Substitutions in a minibinder against a bacterial heme-binding protein

The binder covers a largely hydrophobic surface on its target, a bacterial heme-binding protein, where helices lie beside loops rich in glycine and aromatic residues. The binder itself is a 64-residue minibinder that meets this surface with two helices. All structures and effects on binding described here come from computation, and none from experiment.

Target sequence: MADWRGDYIAEMTLEMAEKAIAAARSKAKEIGAPMAVSVVDGAGRLVMFVRGEGTGFFTPESTKGKAVAAAALRRPTAELGNFGGNPTTLAIYASIVPGGFWPASGGCPVVRNGQLIGAVGCGGGSGEQDHECAQAGVDALTD

Starting binder: GRTPEEEALWQAYSAGVRAYERMLREMQEMGKYLRDKKDRKELRAQIAFARMVIKVLKELMAAL

Here is the predicted structure of the unmutated complex.
């Protein structure tokens, strides 16, 4: 149970990020896709990044941007279609969310007890593969 | 004139335009040196997104 003093953990810890990344990378191995994985906290700050072999130059920034977008929208970025759903809504979010905002498929929010605590962003495969790996990372933290 | 609320929106959109125009210039400069095909494809997608954001924000500003 949470209380107003903040005694329970309501943020993404490093141990949680390690667990999410391990699960995302395990999924990437299972489906045969190269994968880089970022985990951000509820404020969009990077907690941990792992770059798997065979992933491109931009994956530190692009996976963080996908995670930030998923957190800001509280939705998997795969639900937004290619280049992210309603252009007006996305442009408004892009104008106010600090850091990279990249609403391409592969970002999934982490919700605990009804609260957003962070997000996982994956890149390196197809959009569908990126989403599968990000969701696997999130699923490892839910229960 | 704009209301105080509309002026606040205009200022936020204007700041977004400036930020994305900086990012666009940086990505275009990087593109001159980038050789890897997969990286070039991703850069083009990010440039396209930045251009869409700039365009839409300017349209929103013009409507205020």
């Amino acid at each position: 149970m949470a209380d107003w003093r903040g005694d329970y953990i309501a943020e993404m810890t490093l141990e949680m990020a390690e667990k999410a990344i391990a699960a995302a990378r395990s999924k990437a191995k299972e489906i045969g896709a190269p994968m880089a994985v970022s985990v951000v906290d509820g404020a969009g700050r990077l907690v941990m990044f792992v770059r798997g072999e065979g992933t491109g130059f931009f994956t530190p920034e692009s996976t963080k941007g996908k995670a930030v977008a998923a957190a800001a929208l509280r939705r998997p970025t795969a639900e937004l279609g290619n280049f992210g759903g309603n252009p007006t809504t996305l442009a408004i979010y892009a104008s106010i969310v600090p850091g990279g905002f990249w609403p391409a498929s592969g970002g999934c929010p982490v919700v605990r007890n009804g609260q957003l605590i962070g997000a996982v962003g994956c890149g390196g495969g197809s959009g569908e593969q990126d989403h599968e790996c990000a969701q696997a990372g999130v699923d490892a933290l839910t229960d | 004139g704009r209301t105080p609320e509309e002026e606040a929106l205009w200022q936020a959109y204007s700041a977004g335009v400036r930020a994305y125009e900086r990012m666009l210039r940086e990505m275009q400069e990087m593109g001159k040196y980038l050789r890897d095909k997969k990286d070039r494809k991703e850069l083009r997608a990010q440039i396209a997104f930045a251009r869409m954001v700039i365009k839409v924000l300017k349209e929103l500003m013009a409507a205020l």

Each mutant is built on the running best, initially the starting binder, and compared with it.

What does Y20F do, removing the hydroxyl from a tyrosine on the binder's first helix that rests against target Ala94? It is predicted to destabilize the complex, and the mutant cannot be placed reliably on the target. Since phenylalanine keeps the ring, the contact with Ala94 does not explain the loss.

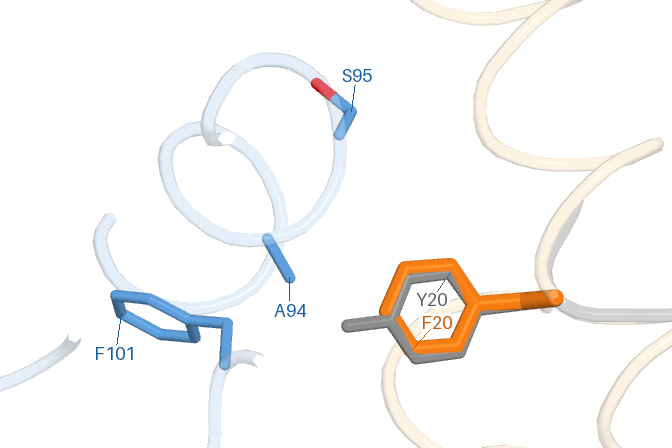
Y20F is overlaid on the earlier pose near target Ala94, Ser95 and Phe101, with the old side chain gray, the new one orange and target residues blue. Here and below, any dashes link polar atoms that lie close in one sampled model; the discussion ignores those that don't recur across predictions.

On the binder's second helix, Val56 touches target Thr88 and Ala91. What happens when V56A shortens it? The predicted effect is negative, with no dependable binding pose. Alanine probably falls short of the target helix that valine's methyl groups reach.

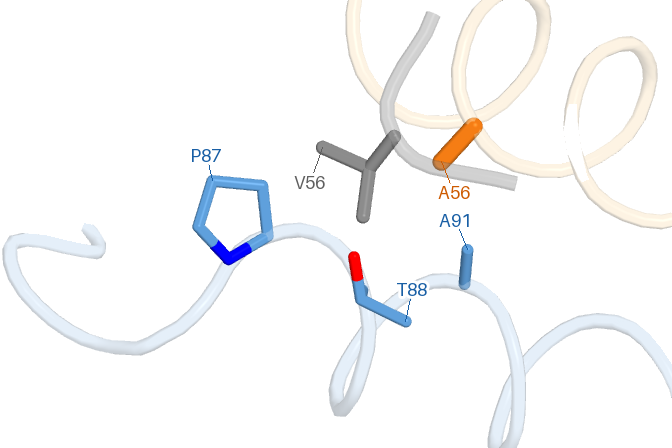
V56A is shown with target Pro87, Thr88 and Ala91.

Binder Met52 lies against target Pro87. How does M52V fare? This mutant is less likely to bind, by the model, and its placement is uncertain. A short, branched valine may lack the reach and flexibility to meet the proline ring.

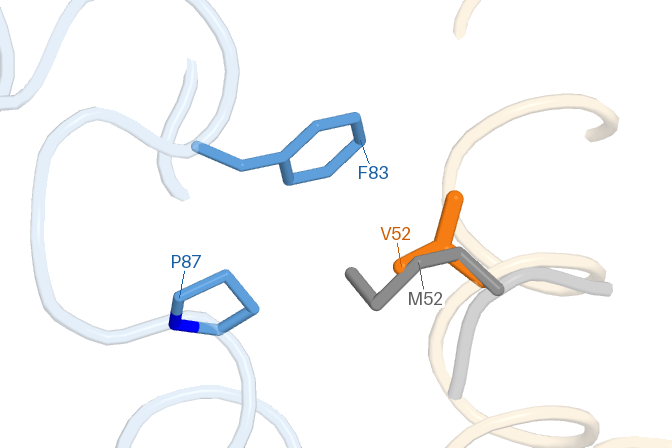
M52V is shown with target Phe83 and Pro87.

What about L60Y, near the end of that helix, where the binder's leucine contacts target Thr88 and Ile92? The substitution is predicted to be deleterious. No clear pose emerges, perhaps because a larger ring with a polar tip fits poorly in leucine's place.

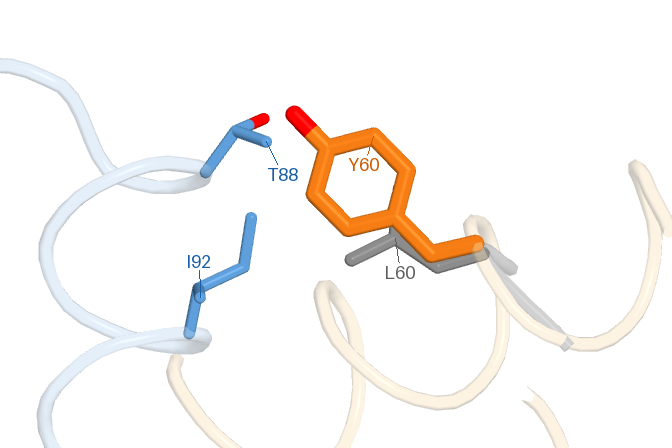
L60Y is overlaid on the earlier pose beside target Thr88 and Ile92.

Ala19, on the binder's first helix, has no steady contact with the target. What follows from A19K? It is predicted to stabilize the complex and joins the running best. Lys19 hydrogen-bonds to the backbone of target Ala94, Val97 and Gly99. Its long side chain likely delivers an amino group to carbonyl oxygens left available where the target helix gives way to a loop.

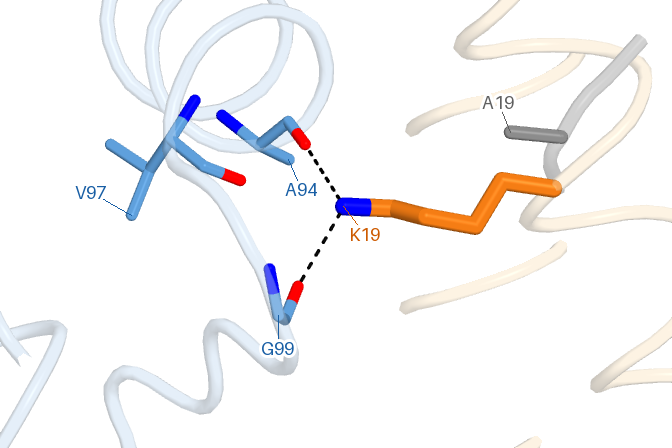
A19K is shown with target Ala94, Val97 and Gly99.

With Lys19 present, binder Tyr20 touches target Ala94 and also hydrogen-bonds to the backbone of Phe101. How does Y20F fare in this setting? It is predicted to be neutral, and tyrosine stays. Phe20 still meets Ala94, although the hydrogen bond disappears and binder Leu57 loses contact with target Ala91. Possibly the anchoring by Lys19 lets the binder tolerate a change that it previously could not.

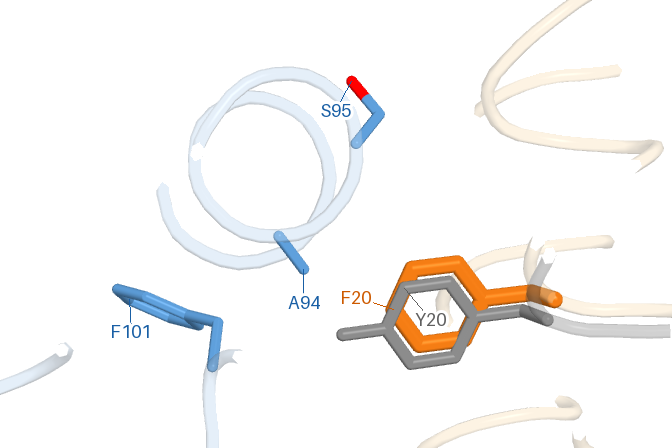
Y20F is shown with target Ala94, Ser95 and Phe101.

Binder Ala45, on the second helix, sits against target Trp102. What does the longer, polar side chain of A45Q do? Predicted binding is essentially unchanged, so alanine remains. Gln45 touches the same tryptophan, and its amide apparently finds no new partner.

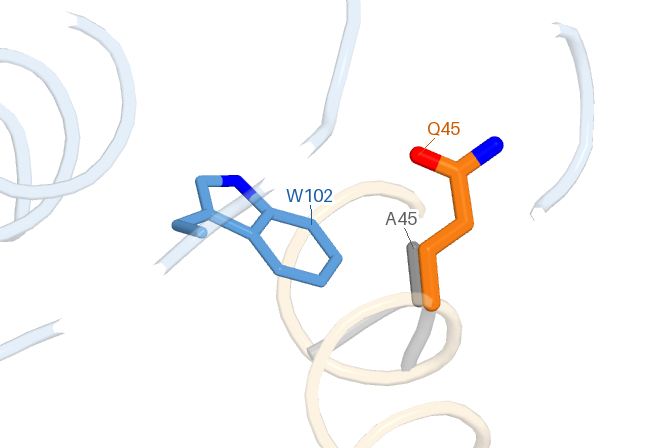
A45Q is shown with target Trp102.

One turn along, binder Phe49 contacts target Phe83, Ala94, Phe101, Trp102 and Pro103. What is the effect of F49A? It is predicted to destabilize the complex severely, leaving no trustworthy pose. Removing the ring probably empties a hydrophobic pocket lined by the target's aromatic side chains.

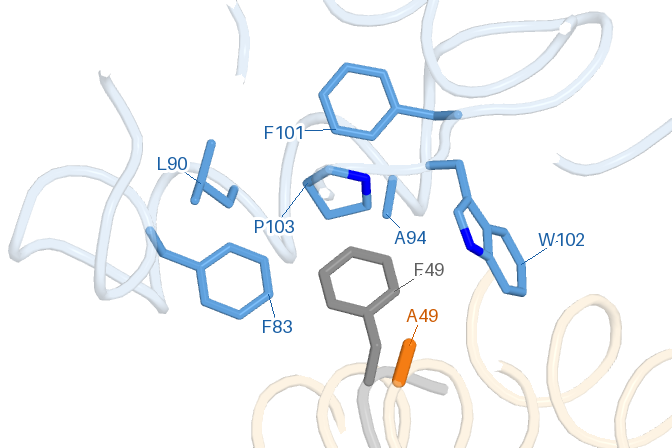
F49A is shown with target Phe83, Leu90, Ala94, Phe101, Trp102 and Pro103.

Ala12, on the binder's first helix, only grazes target Ser95. How does A12Q turn out? The predicted effect is strongly positive, and Gln12 is carried forward with Lys19. Glutamine both lies against Ser95 and hydrogen-bonds to it, suggesting that it has the length and polarity that alanine lacks for this partner.

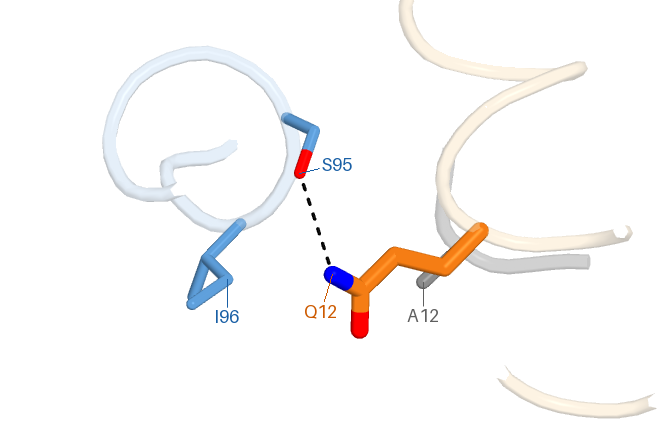
A12Q is shown with target Ser95 and Ile96.

Binder Tyr20 still contacts target Ala94 and bonds to the Phe101 backbone. What if Y20R puts a positive charge there? By the model, the mutant is less likely to bind, and it is set aside. Arg20 only brushes Ala94 and Phe101, although binder Glu42 gains a hydrogen bond to target Trp102. A flexible, charged chain seems a poor replacement for the ring's packing surface.

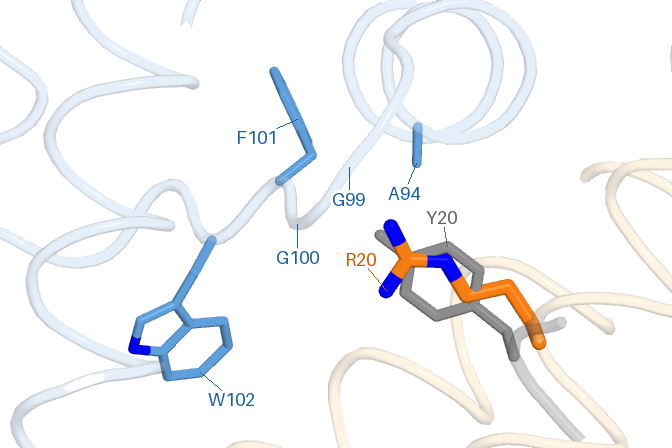
Y20R is shown with target Ala94, Gly99, Gly100, Phe101 and Trp102.

And Y20L, which offers those same target residues, Ala94 and Phe101, an aliphatic side chain? It is predicted to be highly deleterious, and the binder's position becomes uncertain. Hydrophobicity alone appears insufficient here, and the flat shape of an aromatic ring may be what counts.

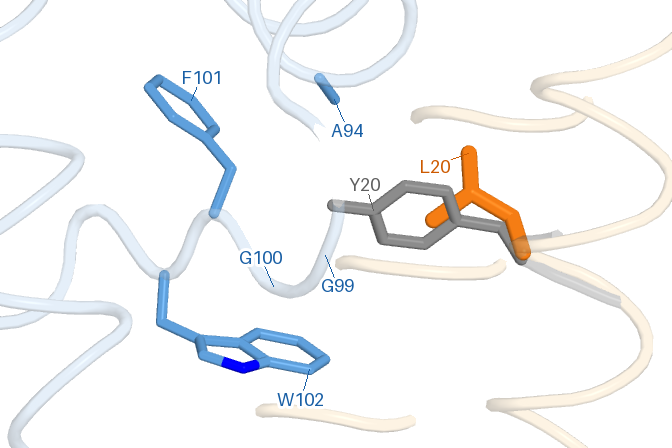
Y20L is overlaid on the earlier pose near target Ala94, Gly99, Gly100, Phe101 and Trp102.

Met30, late in the binder's first helix, leans on target Phe57 and Phe58. What does M30L change? The predicted effect is negligible, and the running best keeps methionine. Leu30 meets both rings, while binder Glu42 gains a hydrogen bond to target Trp102 and binder Lys19 loses its bond to target Ala94. Either hydrophobic side chain seems able to cover this patch.

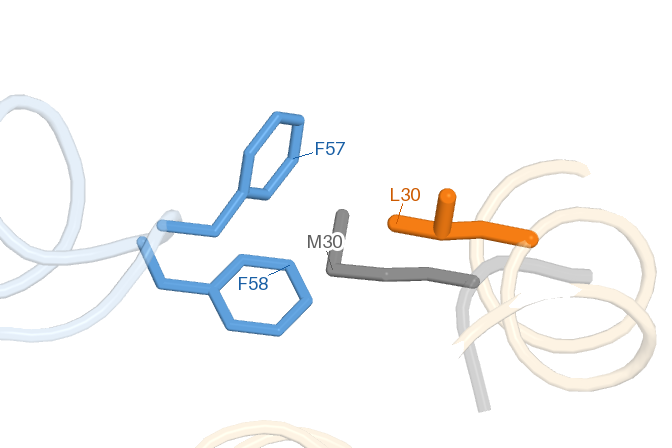
M30L is shown with target Phe57 and Phe58.

In the running best, binder Phe49 sits among target Phe83, Leu90, Phe101, Trp102 and Pro103. How does F49L compare? The predicted effect is strongly negative, with no reliable arrangement of the complex. Taken with the alanine mutant, this suggests that the pocket needs the size and flat face of a ring.

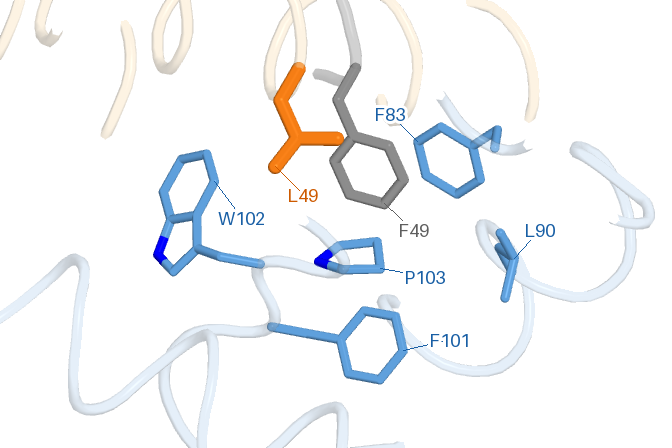
F49L is shown with target Phe83, Leu90, Phe101, Trp102 and Pro103.

Gly16, on the binder's first helix, makes glancing contact with target Ser95. What happens when G16D gives it a side chain? The mutant is far less likely to bind, by the model, and has no convincing pose. There may be too little room for aspartate, whose charge would also be costly to bury.

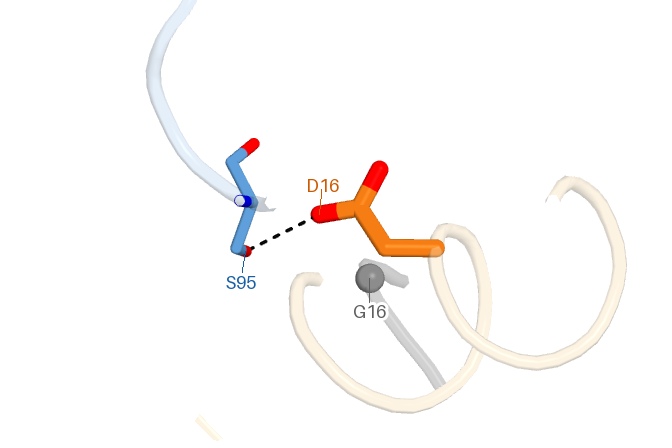
G16D is shown with target Ser95.

Binder Met23, on the same helix, rests against target Trp102. What comes of M23R? It is predicted to be beneficial and enters the running best. Arg23 gives up the tryptophan contact and only skims target Gly100, so the contacts do not account for the gain.

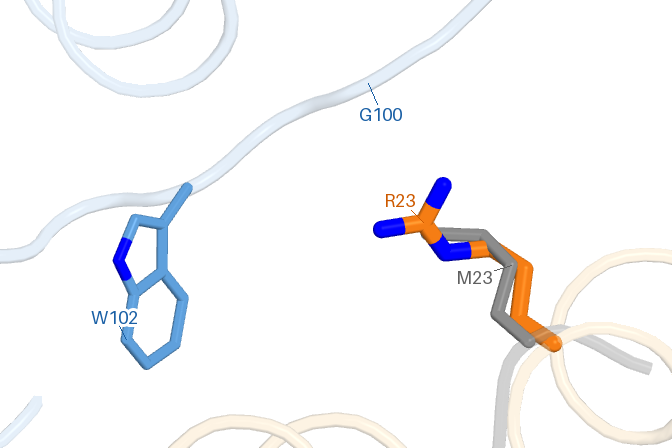
M23R is shown with target Gly100 and Trp102.

With Arg23 in place, binder Tyr20 touches target Ala94 without its backbone hydrogen bond. How does Y20V fare? It is predicted to destabilize the complex greatly, so tyrosine is retained. Val20 scarcely reaches Ala94, and binder Gln12, Lys19 and Glu42 lose hydrogen bonds to target Ser95, Gly99 and Ser62, respectively. New contacts form with target Ile96, Phe58 and Trp102, which suggests that the binder shifts without the ring's support.

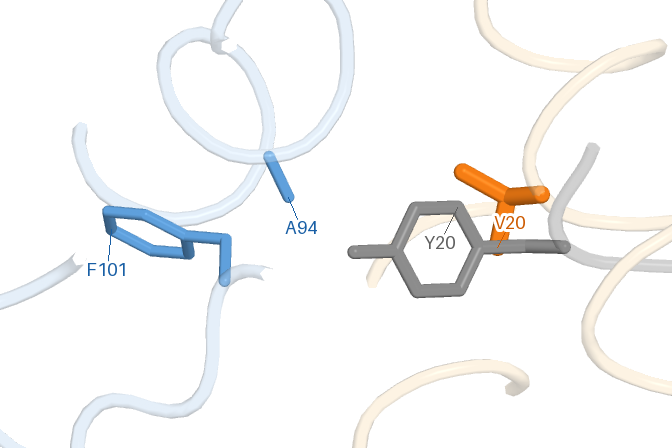
Y20V is shown with target Ala94 and Phe101.

The best design overall carries A12Q/A19K/M23R and is, by the model, far more likely to bind than the starting binder.

Its sequence: GRTPEEEALWQQYSAGVRKYERRLREMQEMGKYLRDKKDRKELRAQIAFARMVIKVLKELMAAL

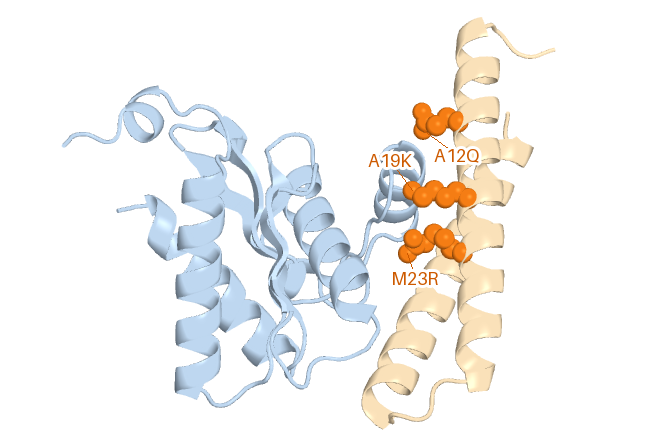
The whole final complex is shown with the target pale blue, the binder pale orange and the side chains of A12Q/A19K/M23R as orange spheres.

What, then, does this target want from a binder? The predictions favor aromatic rings at two binder positions: Phe49, among target Phe83, Phe101, Trp102 and Pro103, and Tyr20, against target Ala94. The tyrosine's hydroxyl appears dispensable in a design carrying Lys19. They also favor long polar side chains on the first helix, with Gln12 reaching target Ser95 and Lys19 reaching the target backbone at Val97 and Gly99. Arginine is preferred to methionine at binder position 23, for reasons that remain unclear.

Along the target helix from Pro87 to Ile92, the predictions favor keeping the binder's hydrophobic Met52, Val56 and Leu60. Binder position 30 accepts methionine or leucine, and position 45 alanine or glutamine. The changes they advise against are removing the ring at 20 or 49, shortening the side chain at 52 or 56, placing tyrosine at 60, and replacing Gly16 with aspartate.